# Side-chain choices in a minibinder for a cytidylate kinase-like protein

The starting design is a 71-residue minibinder that rests mainly two helices against its target, a cytidylate kinase-like family protein. All structures here are modeled, and every verdict on binding is a prediction drawn from them, not a measurement.

Target sequence: MISLHADLTRCLSYIDCQLKASSSPGHSPKSRRPPSVTISRQTGVGARAVADLLAEHLQRCERSNGCPPWTVFDRNLVEKVLEDHHLPKRLAQFMPEDRRSTIQDIMEELLGLHPPAWTLFHQTTETILHLAEMGHVILIGRGANVITSRLDNVFHVRLVASLPQRIARVCAQQNLTPKAAQEFIQKEDEGRERYLRKNFGQSMDDNLLYHLVINTDRFSLSEVACLIGDAILRRFPECFPGHAAGGSG

Starting design: GEPSLAELRRRLKQAIRDGAPESVVFRLYRALKRAAYRELFAQGEGPGLDDEDDDMDSDRVADYADDLLEE

The two are predicted to dock like this:
């Protein structure tokens, strides 16, 4: 299990890498916008493990030495990044003007759909948009799929599994009895659904929100990551040059 | 010690009202979530927290904390 400090260090390294590249004096207007991924999930499906494996898989397929590493952000990591009061402004400052305008239009649409906005919701939403736009990020949860749905470089995935398998995973990971794990899963999934309905008017069970929905009961987590990676390579072939149909390997 | 859930709610709402820096707002928000976690999982239904950086990525806790801020 990777500690929160190690995860945060990777996220900050990603941000430093992107800011260094965008501040280059000889900046190219032809910079290709790499893809990003959102992962929605039922509690206990192993979404973080899938995300880590996917990041490794996509990194191997990238073949570019200058690209930032594929990096996983969950809600906790996004919030920890926001504790650093200079990063959101730095991310926005280095975004090209046409992309900043697009993100502002999306924020205005999202704000118009919700009751009085708290600073927390606005800053979290804007940070998610900036990270997804920059590319090479895998965003888990917190409505990232809805938030980024208007960005054309983002692939949306949902992971589901049977309740018995989810209980078994939660028992092992959280050191809970099966009854406590079942109650934990129920309350977490209810909270997640309520969050989506309150803030976005959406249900996580709406299959039309996703490019891909995977039942993980009969796949290994590595197989799930490979399926998602293959779909991304097919969807965004220009972002993985040299990875043609016969070039895998 | 540790401030109560009610005290953290009050401090966070005041910080937002005063236009405090985002780092302060998010630090208080994460503290509020830790206190909410302790209240929601008081009967040992969830994992324990080790320190202030050891947050649970819990949507139930976040939903509860967000509701408290809307009240």
């Amino acid at each position: 299990m990777i500690s929160l400090h190690a995860d945060l260090t990777r996220c900050l390294s990603y941000i430093d890498c992107q800011l260094k590249a965008s501040s280059s004096p000889g900046h190219s207007p032809k910079s290709r916008r790499p893809p990003s991924v959102t992962i929605s999930r039922q509690t206990g499906v192993g979404a973080r493990a899938v995300a880590d494996l996917l990041a490794e898989h996509l990194q191997r397929c990238e073949r570019s030495n200058g690209c930032p590493p594929w990096t996983v952000f969950d809600r906790n990591l996004v919030e920890k990044v926001l504790e650093d009061h200079h990063l959101p402004k730095r991310l926005a400052q280095f975004m090209p003007e046409d992309r900043r305008s697009t993100i502002q239009d999306i924020m205005e649409e999202l704000l118009g759909l919700h009751p009085p906005a708290w600073t927390l919701f606005h800053q979290t939403t804007e940070t998610i948009l900036h990270l997804a736009e920059m590319g090479h990020v895998i965003l888990i949860g917190r409505g990232a799929n809805v938030i980024t749905s208007r960005l054309d470089n983002v692939f949306h995935v949902r992971l589901v599994a049977s309740l018995p398998q989810r209980i078994a995973r939660v028992c092992a990971q959280q050191n809970l009895t099966p009854k406590a794990a079942q109650e934990f899963i129920q309350k977490e999934d209810e909270g997640r659904e309520r969050y989506l309905r309150k803030n976005f008017g959406q249900s996580m069970d709406d299959n039309l929100l996703y490019h891909l929905v995977i039942n993980t009961d009969r796949f290994s987590l590595s197989e799930v990551a490979c399926l998602i990676g293959d779909a991304i390579l097919r969807r965004f072939p220009e972002c993985f040059p040299g990875h043609a149909a016969g070039g895998s390997g | 010690g540790e401030p109560s859930l009610a005290e953290l709610r009050r401090r966070l709402k005041q910080a937002i009202r005063d236009g405090a820096p985002e780092s302060v707002v998010f630090r208080l928000y994460r503290a509020l979530k830790r206190a909410a976690y302790r209240e929601l999982f008081a009967q040992g239904e969830g994992p324990g927290l080790d320190d202030e950086d050891d947050d649970m990525d819990s949507d139930r806790v976040a939903d509860y904390a967000d509701d408290l801020l809307e009240e």

On binder helix 2, V25, F26 and Y29 gather around target L120, while R30 and K33 pair with target E83 and E79. Helix 4 offers acidic side chains to target R41, R75, R192, R194 and K198. Between them, a loop passes target F184 and helix 3 reaches target R75.

## E to K at position 22

What does reversing this charge on helix 2 do?

Result: Predicted binding is much weaker than for the starting design. Binder E22 lies against target P88 and hydrogen-bonds to target Q123. Lysine cannot accept a hydrogen bond as glutamate can, which may matter, but this design has no reliable modeled placement.

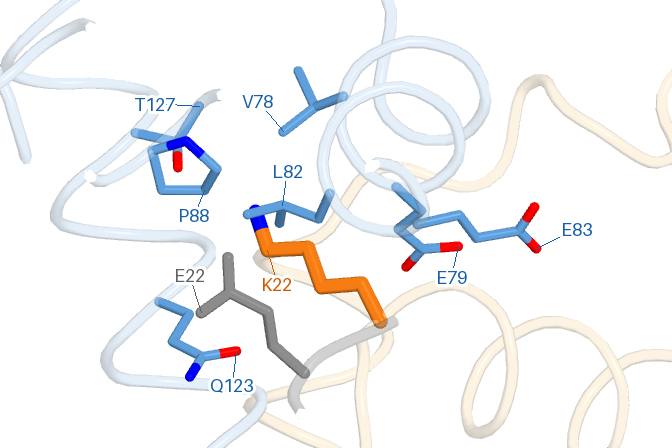
E to K at position 22, overlaid on the earlier pose, with the old side chain gray, the new one orange and target residues, including P88 and Q123, blue. In every panel, a dashed line is a polar contact in that particular model; the description keeps to bonds found in a majority of the models.

## E to D at position 22, F to D at 26, Y to D at 29

How does helix 2 fare with three aspartates?

Result: The set is computed to be strongly unfavorable. Binder F26 and Y29 originally cover target L120 and E79, while E22 meets target Q123. The new pose is uncertain, but aspartates would plausibly strip away nonpolar packing and repel target E79.

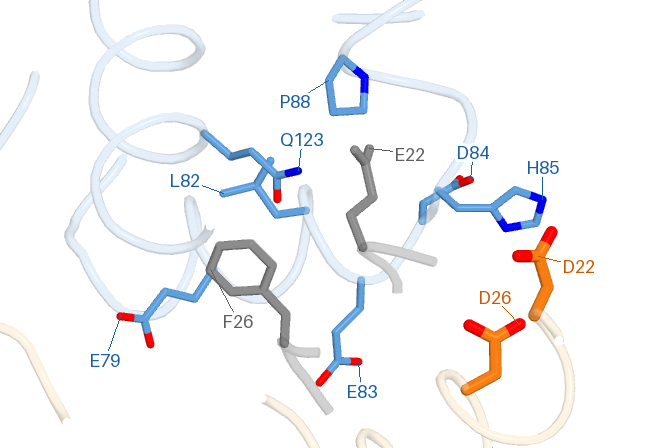
F to D at position 26 and E to D at position 22, overlaid on the earlier pose near target E79, L82 and Q123.

## R to E at position 30

What follows when this arginine becomes an acid?

Result: Predicted binding is weaker. Binder R30 forms a salt bridge with target E83, despite sitting near target K80. Glutamate would presumably turn that bridge into repulsion, although its contacts cannot be assigned with confidence.

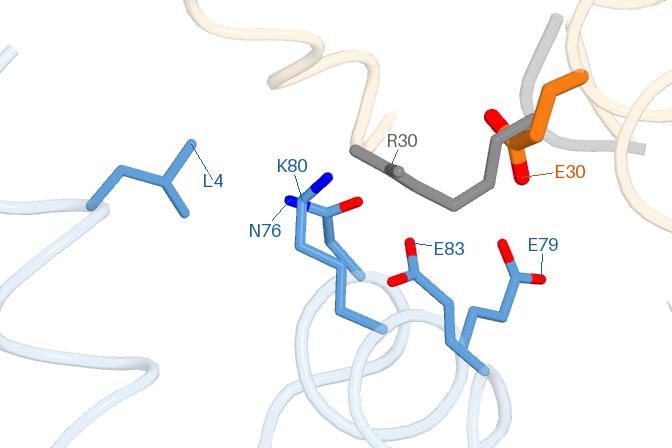
R to E at position 30, with target E79, K80 and E83.

## K to Y at position 33, G to Y at 46, E to Q at 70

What do two tyrosines and a glutamine change?

Result: Together they are computed to be unfavorable. Binder K33 and E70 pair with target E79 and K198 respectively, and G46 grazes target L176. No dependable pose emerges, and the loss of either salt bridge cannot be separated from the added loop bulk.

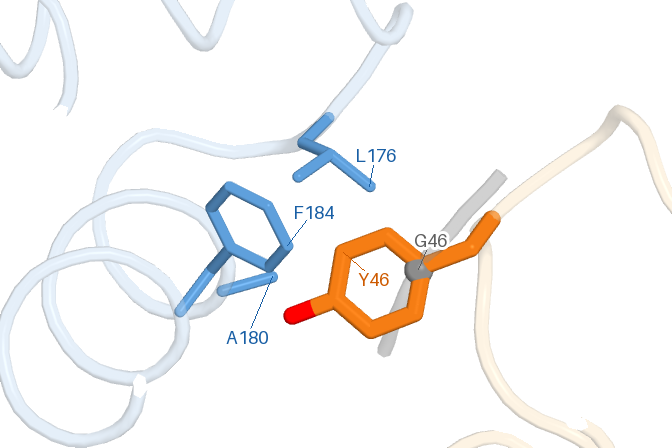
G to Y at position 46, with target L176, A180 and F184.

## D to N at position 59

How does an amide compare with this acid?

Result: The design has weaker predicted binding. Binder D59 forms salt bridges with target R41, R75 and R192. Asparagine keeps the shape without the charge that this arginine cluster probably favors, though its placement is unresolved.

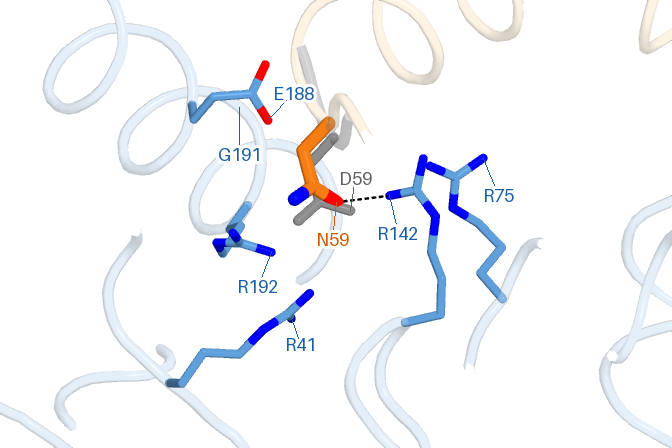
D to N at position 59, among target R41, R75 and R192.

## D to Y at position 63

What does an aromatic ring do on helix 4?

Result: Predicted binding is much weaker. Binder D63 fits against target G191 and pairs with target R194. Tyrosine gives up the charge and may be too large for so close an approach, but there is no trustworthy pose to confirm this.

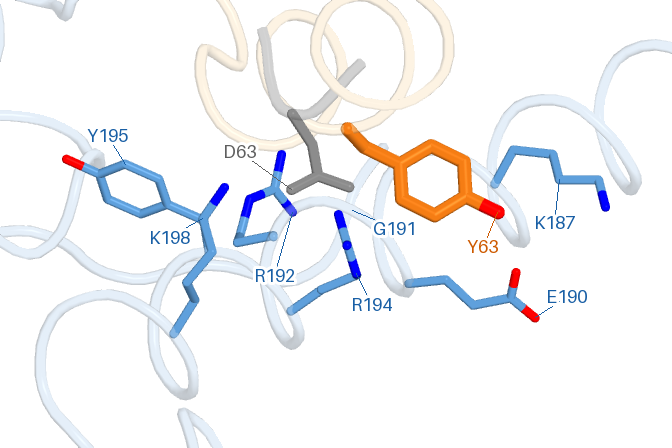
D to Y at position 63, overlaid on the earlier pose near target G191 and R194.

## R to Q at position 60

How does glutamine compare with arginine here?

Result: The mutation is computed to be unfavorable. Binder R60 lies along target K187 and E188. Glutamine is shorter and neutral, so it may lose packing or attraction to that acid; where it sits remains uncertain.

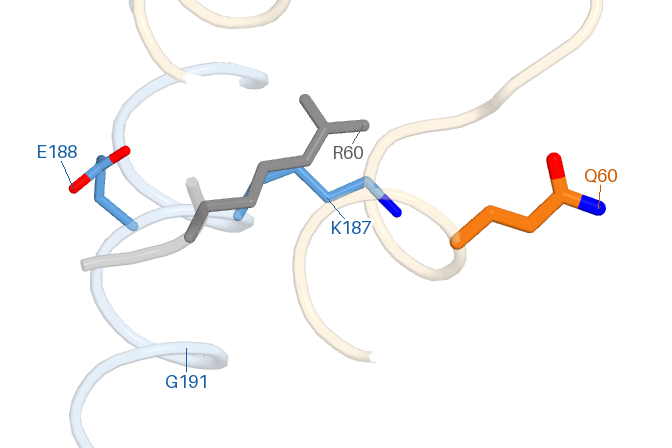
R to Q at position 60, overlaid on the earlier pose near target K187 and E188.

## S to T at position 23, P to N at 47, V to R at 61

What comes of changing both contact helices and the loop?

Result: Predicted binding is far weaker. Binder S23 touches target E83 and H85, P47 touches target Q174, and V61 has no lasting partner. Without a credible new pose, the contacts do not reveal which mutation is responsible.

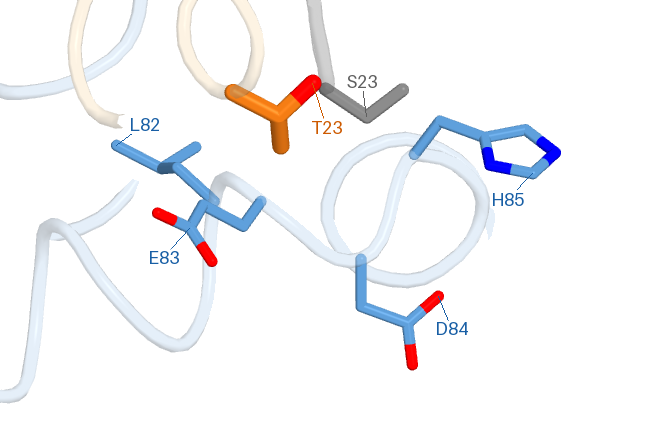
S to T at position 23, overlaid on the earlier pose near target E83 and H85.

## I to F at position 16, K to R at 33, P to S at 47

How do three mutations that preserve charge fare?

Result: They are computed to be strongly unfavorable. Beforehand, binder I16 brushes target T119, K33 pairs with target E79, and P47 meets target Q174. Extra bulk or a looser loop could be at fault, but the new arrangement is too uncertain to tell.

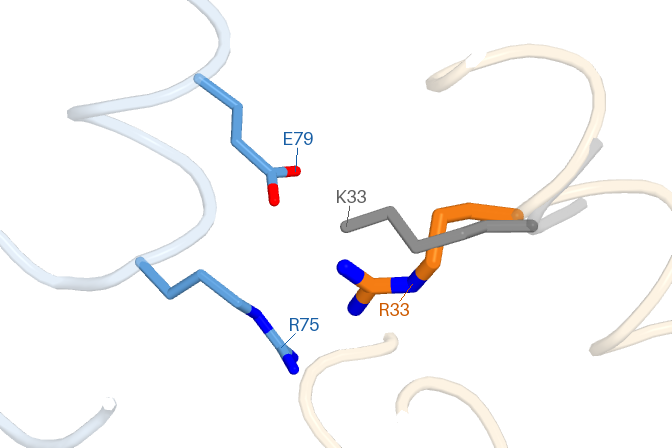
K to R at position 33, overlaid on the earlier pose near target R75 and E79.

## E to T at position 22, V to K at 25, D to N at 57

What happens when two acids become neutral and a valine becomes lysine?

Result: Predicted binding is much stronger, and all three mutations carry forward in the best design so far. Binder T22 keeps the hydrogen bond to target Q123 and rests on target L82. K25 trades valine's packing against target L120 for a hydrogen bond to target T119.

Binder D57 pairs with target R75 but sits near the acidic target D74. N57 instead hydrogen-bonds to that acid and to the backbone of target R75 and N76, plausibly relieving repulsion. Binder R30 also gains bonds to target N76 and E79. No single mutation can be credited.

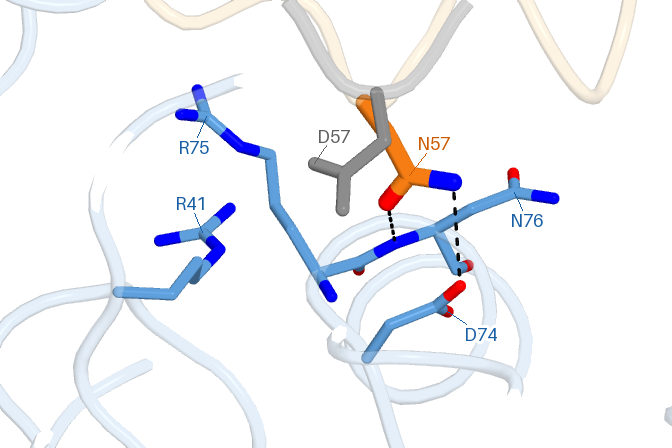
D to N at position 57, with target D74, R75 and N76.

## P to V at position 47, L to S at 49, N to E at 57

How does glutamate fare alongside two loop mutations?

Result: Predicted binding is weaker than for the best design so far. Binder E57 keeps the backbone hydrogen bonds and gains a salt bridge to target R41, but returns negative charge beside target D74. V47 loses proline's packing against target Q174 and F184, while position 49 stays unengaged. Binder R30 also loses its bridge to target E79.

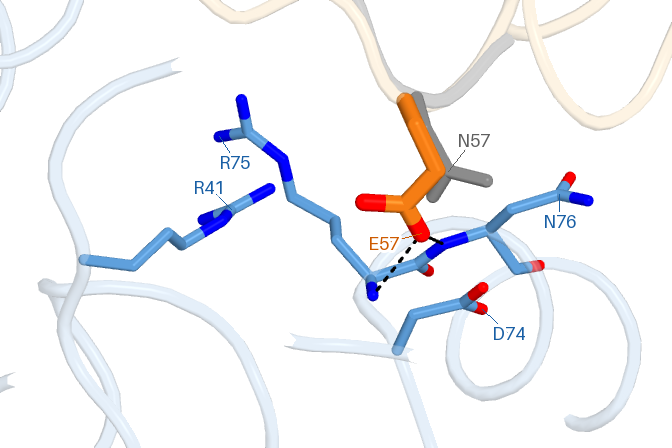
N to E at position 57, with target R41, D74, R75 and N76.

## R to E at position 60

What does a charge reversal on helix 4 do?

Result: It is computed to be strongly unfavorable. Binder R60 rests against target K187, whereas the glutamate design cannot be placed reliably. Taken with the glutamine result, this suggests that positive charge helps here, perhaps because target E188 is nearby.

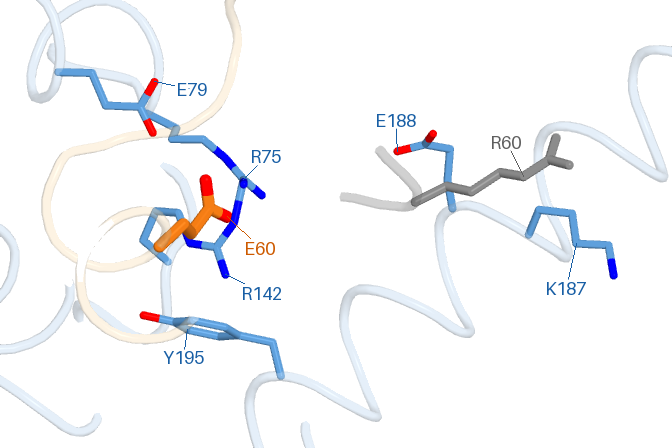
R to E at position 60, overlaid on the earlier pose with target K187 and E188.

## G to I at position 46

What does a branched side chain do in the loop?

Result: Predicted binding is stronger, and I46 joins the best design so far. Glycine only skims target L176, while isoleucine lies against target F184. Binder L49 now reaches that ring too, and P47 shifts from target Q174 to L176. The loop appears to form a small hydrophobic cluster.

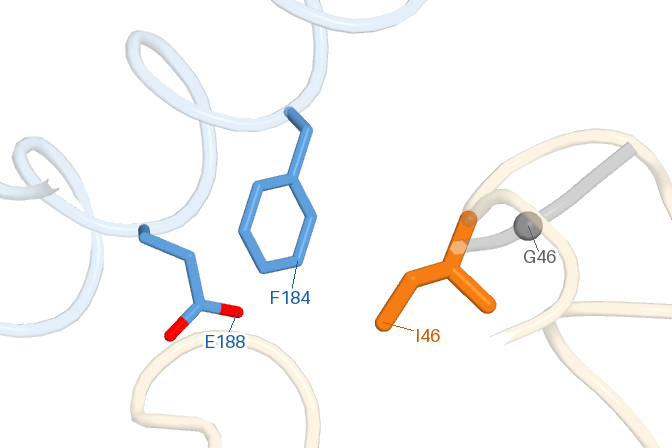
G to I at position 46 near target F184 and E188, with the old binder overlaid on the new pose.

## R to Q at position 27, L to D at 49, N to D at 57

What is the effect of a glutamine and two aspartates?

Result: This design has much weaker predicted binding. Binder Q27 settles against target E83, which arginine only grazes, but D49 loses leucine's contact with target F184. D57 regains the bridge to target R75 while exchanging its hydrogen bond to target D74 for a like-charge encounter. Both aspartates may contribute.

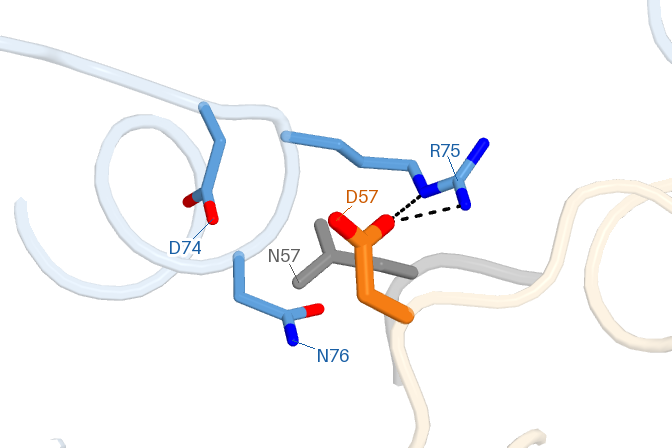
N to D at position 57, with target D74, R75 and N76.

## I to L at position 16, K to Q at 25, P to V at 47

How do two nonpolar swaps and a glutamine fare?

Result: The combination is computed to be unfavorable. Local contacts explain little: binder L16 stays marginal, Q25 still hydrogen-bonds to target T119, and V47 still meets target L176 and F184. Losses elsewhere may matter, including the bridge from binder D59 to target R41.

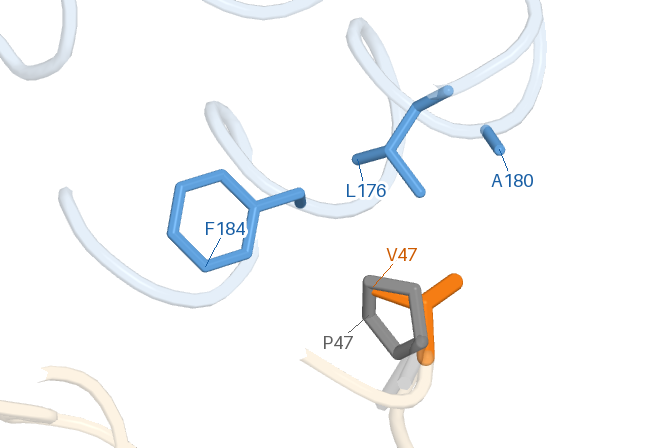
P to V at position 47, with target L176, A180 and F184.

## S to D at position 58

What happens with an acid just before helix 4?

Result: Predicted binding is far weaker. Binder S58 hydrogen-bonds to target E188, whereas D58 merely brushes target R75. Aspartate lacks serine's hydroxyl donor and probably repels the glutamate. The contact between binder L49 and target F184 also disappears, as does the bridge from binder R30 to target E79.

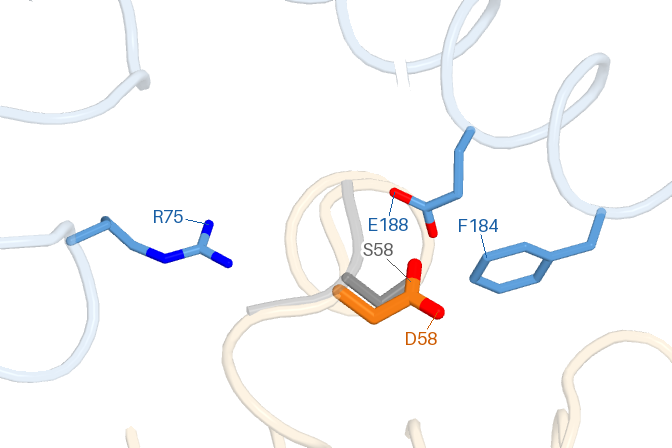
S to D at position 58, with target R75, F184 and E188.

## E to K at position 45

What does reversing a loop charge do?

Result: Predicted binding is essentially unchanged, and the best design so far keeps E45. Neither side chain holds a steady contact with the target, which may explain the indifference.

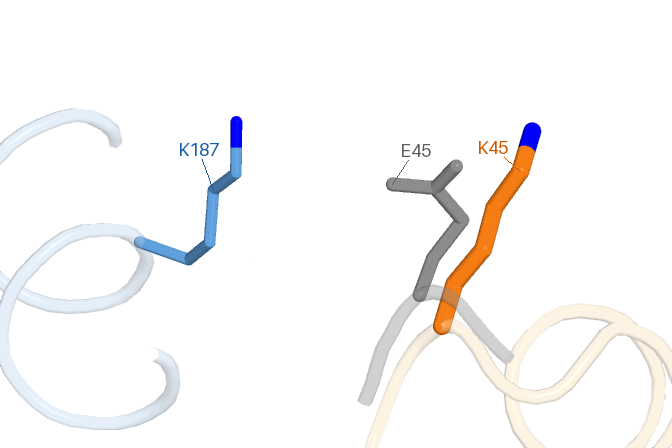
E to K at position 45, with target K187.

## D to I at position 55

How does a nonpolar residue compare with this acid on helix 3?

Result: The mutation is computed to be favorable and is kept. Neither residue touches the target consistently, so direct contacts do not explain the gain. An effect on the shape or charge of this acidic stretch is possible.

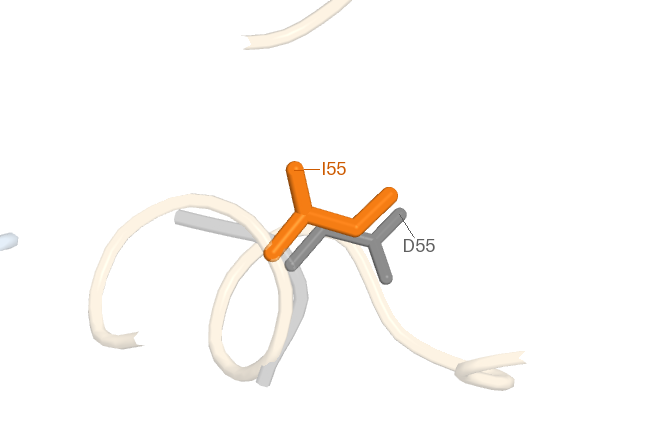
D to I at position 55, with no target residue close enough to show.

## What does this target want from a binder?

The best design overall carries T22, K25, I46, I55 and N57. Its interface is modeled with confidence, and its predicted binding is much stronger than that of the starting design.

Final design: GEPSLAELRRRLKQAIRDGAPTSVKFRLYRALKRAAYRELFAQGEIPGLDDEDDIMNSDRVADYADDLLEE

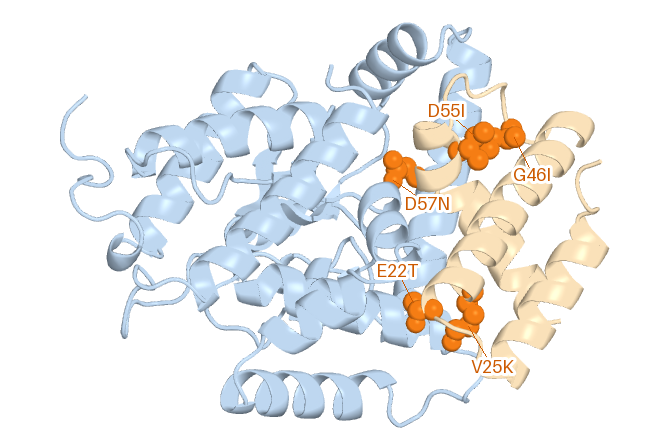
The final complex, with the target pale blue, the binder pale orange and side chains that differ from the start as orange spheres.

On binder helix 2, the predictions favor aromatic F26 and Y29 over target L120, basic R30 and K33 facing target E79 and E83, and hydrogen-bonding residues at positions 22 and 25. On helix 4, they favor aspartates at 59 and 63 against the target's arginines, with arginine kept at 60.

Between those helices, they favor nonpolar I46, P47 and L49 around target F184, isoleucine over aspartate at 55, a neutral amide at 57 beside target D74, and serine at 58 for target E188. The evidence for T22 and for positions 25, 26, 29, 33, 47, 49 and 57 comes from combined mutations and is less certain.

The predictions argue against lysine at 22, tyrosine at 63, and acids at 30, 58, 60 and probably 57. This target mixes acidic and basic residues closely, so each binder charge is best matched to its immediate neighbors.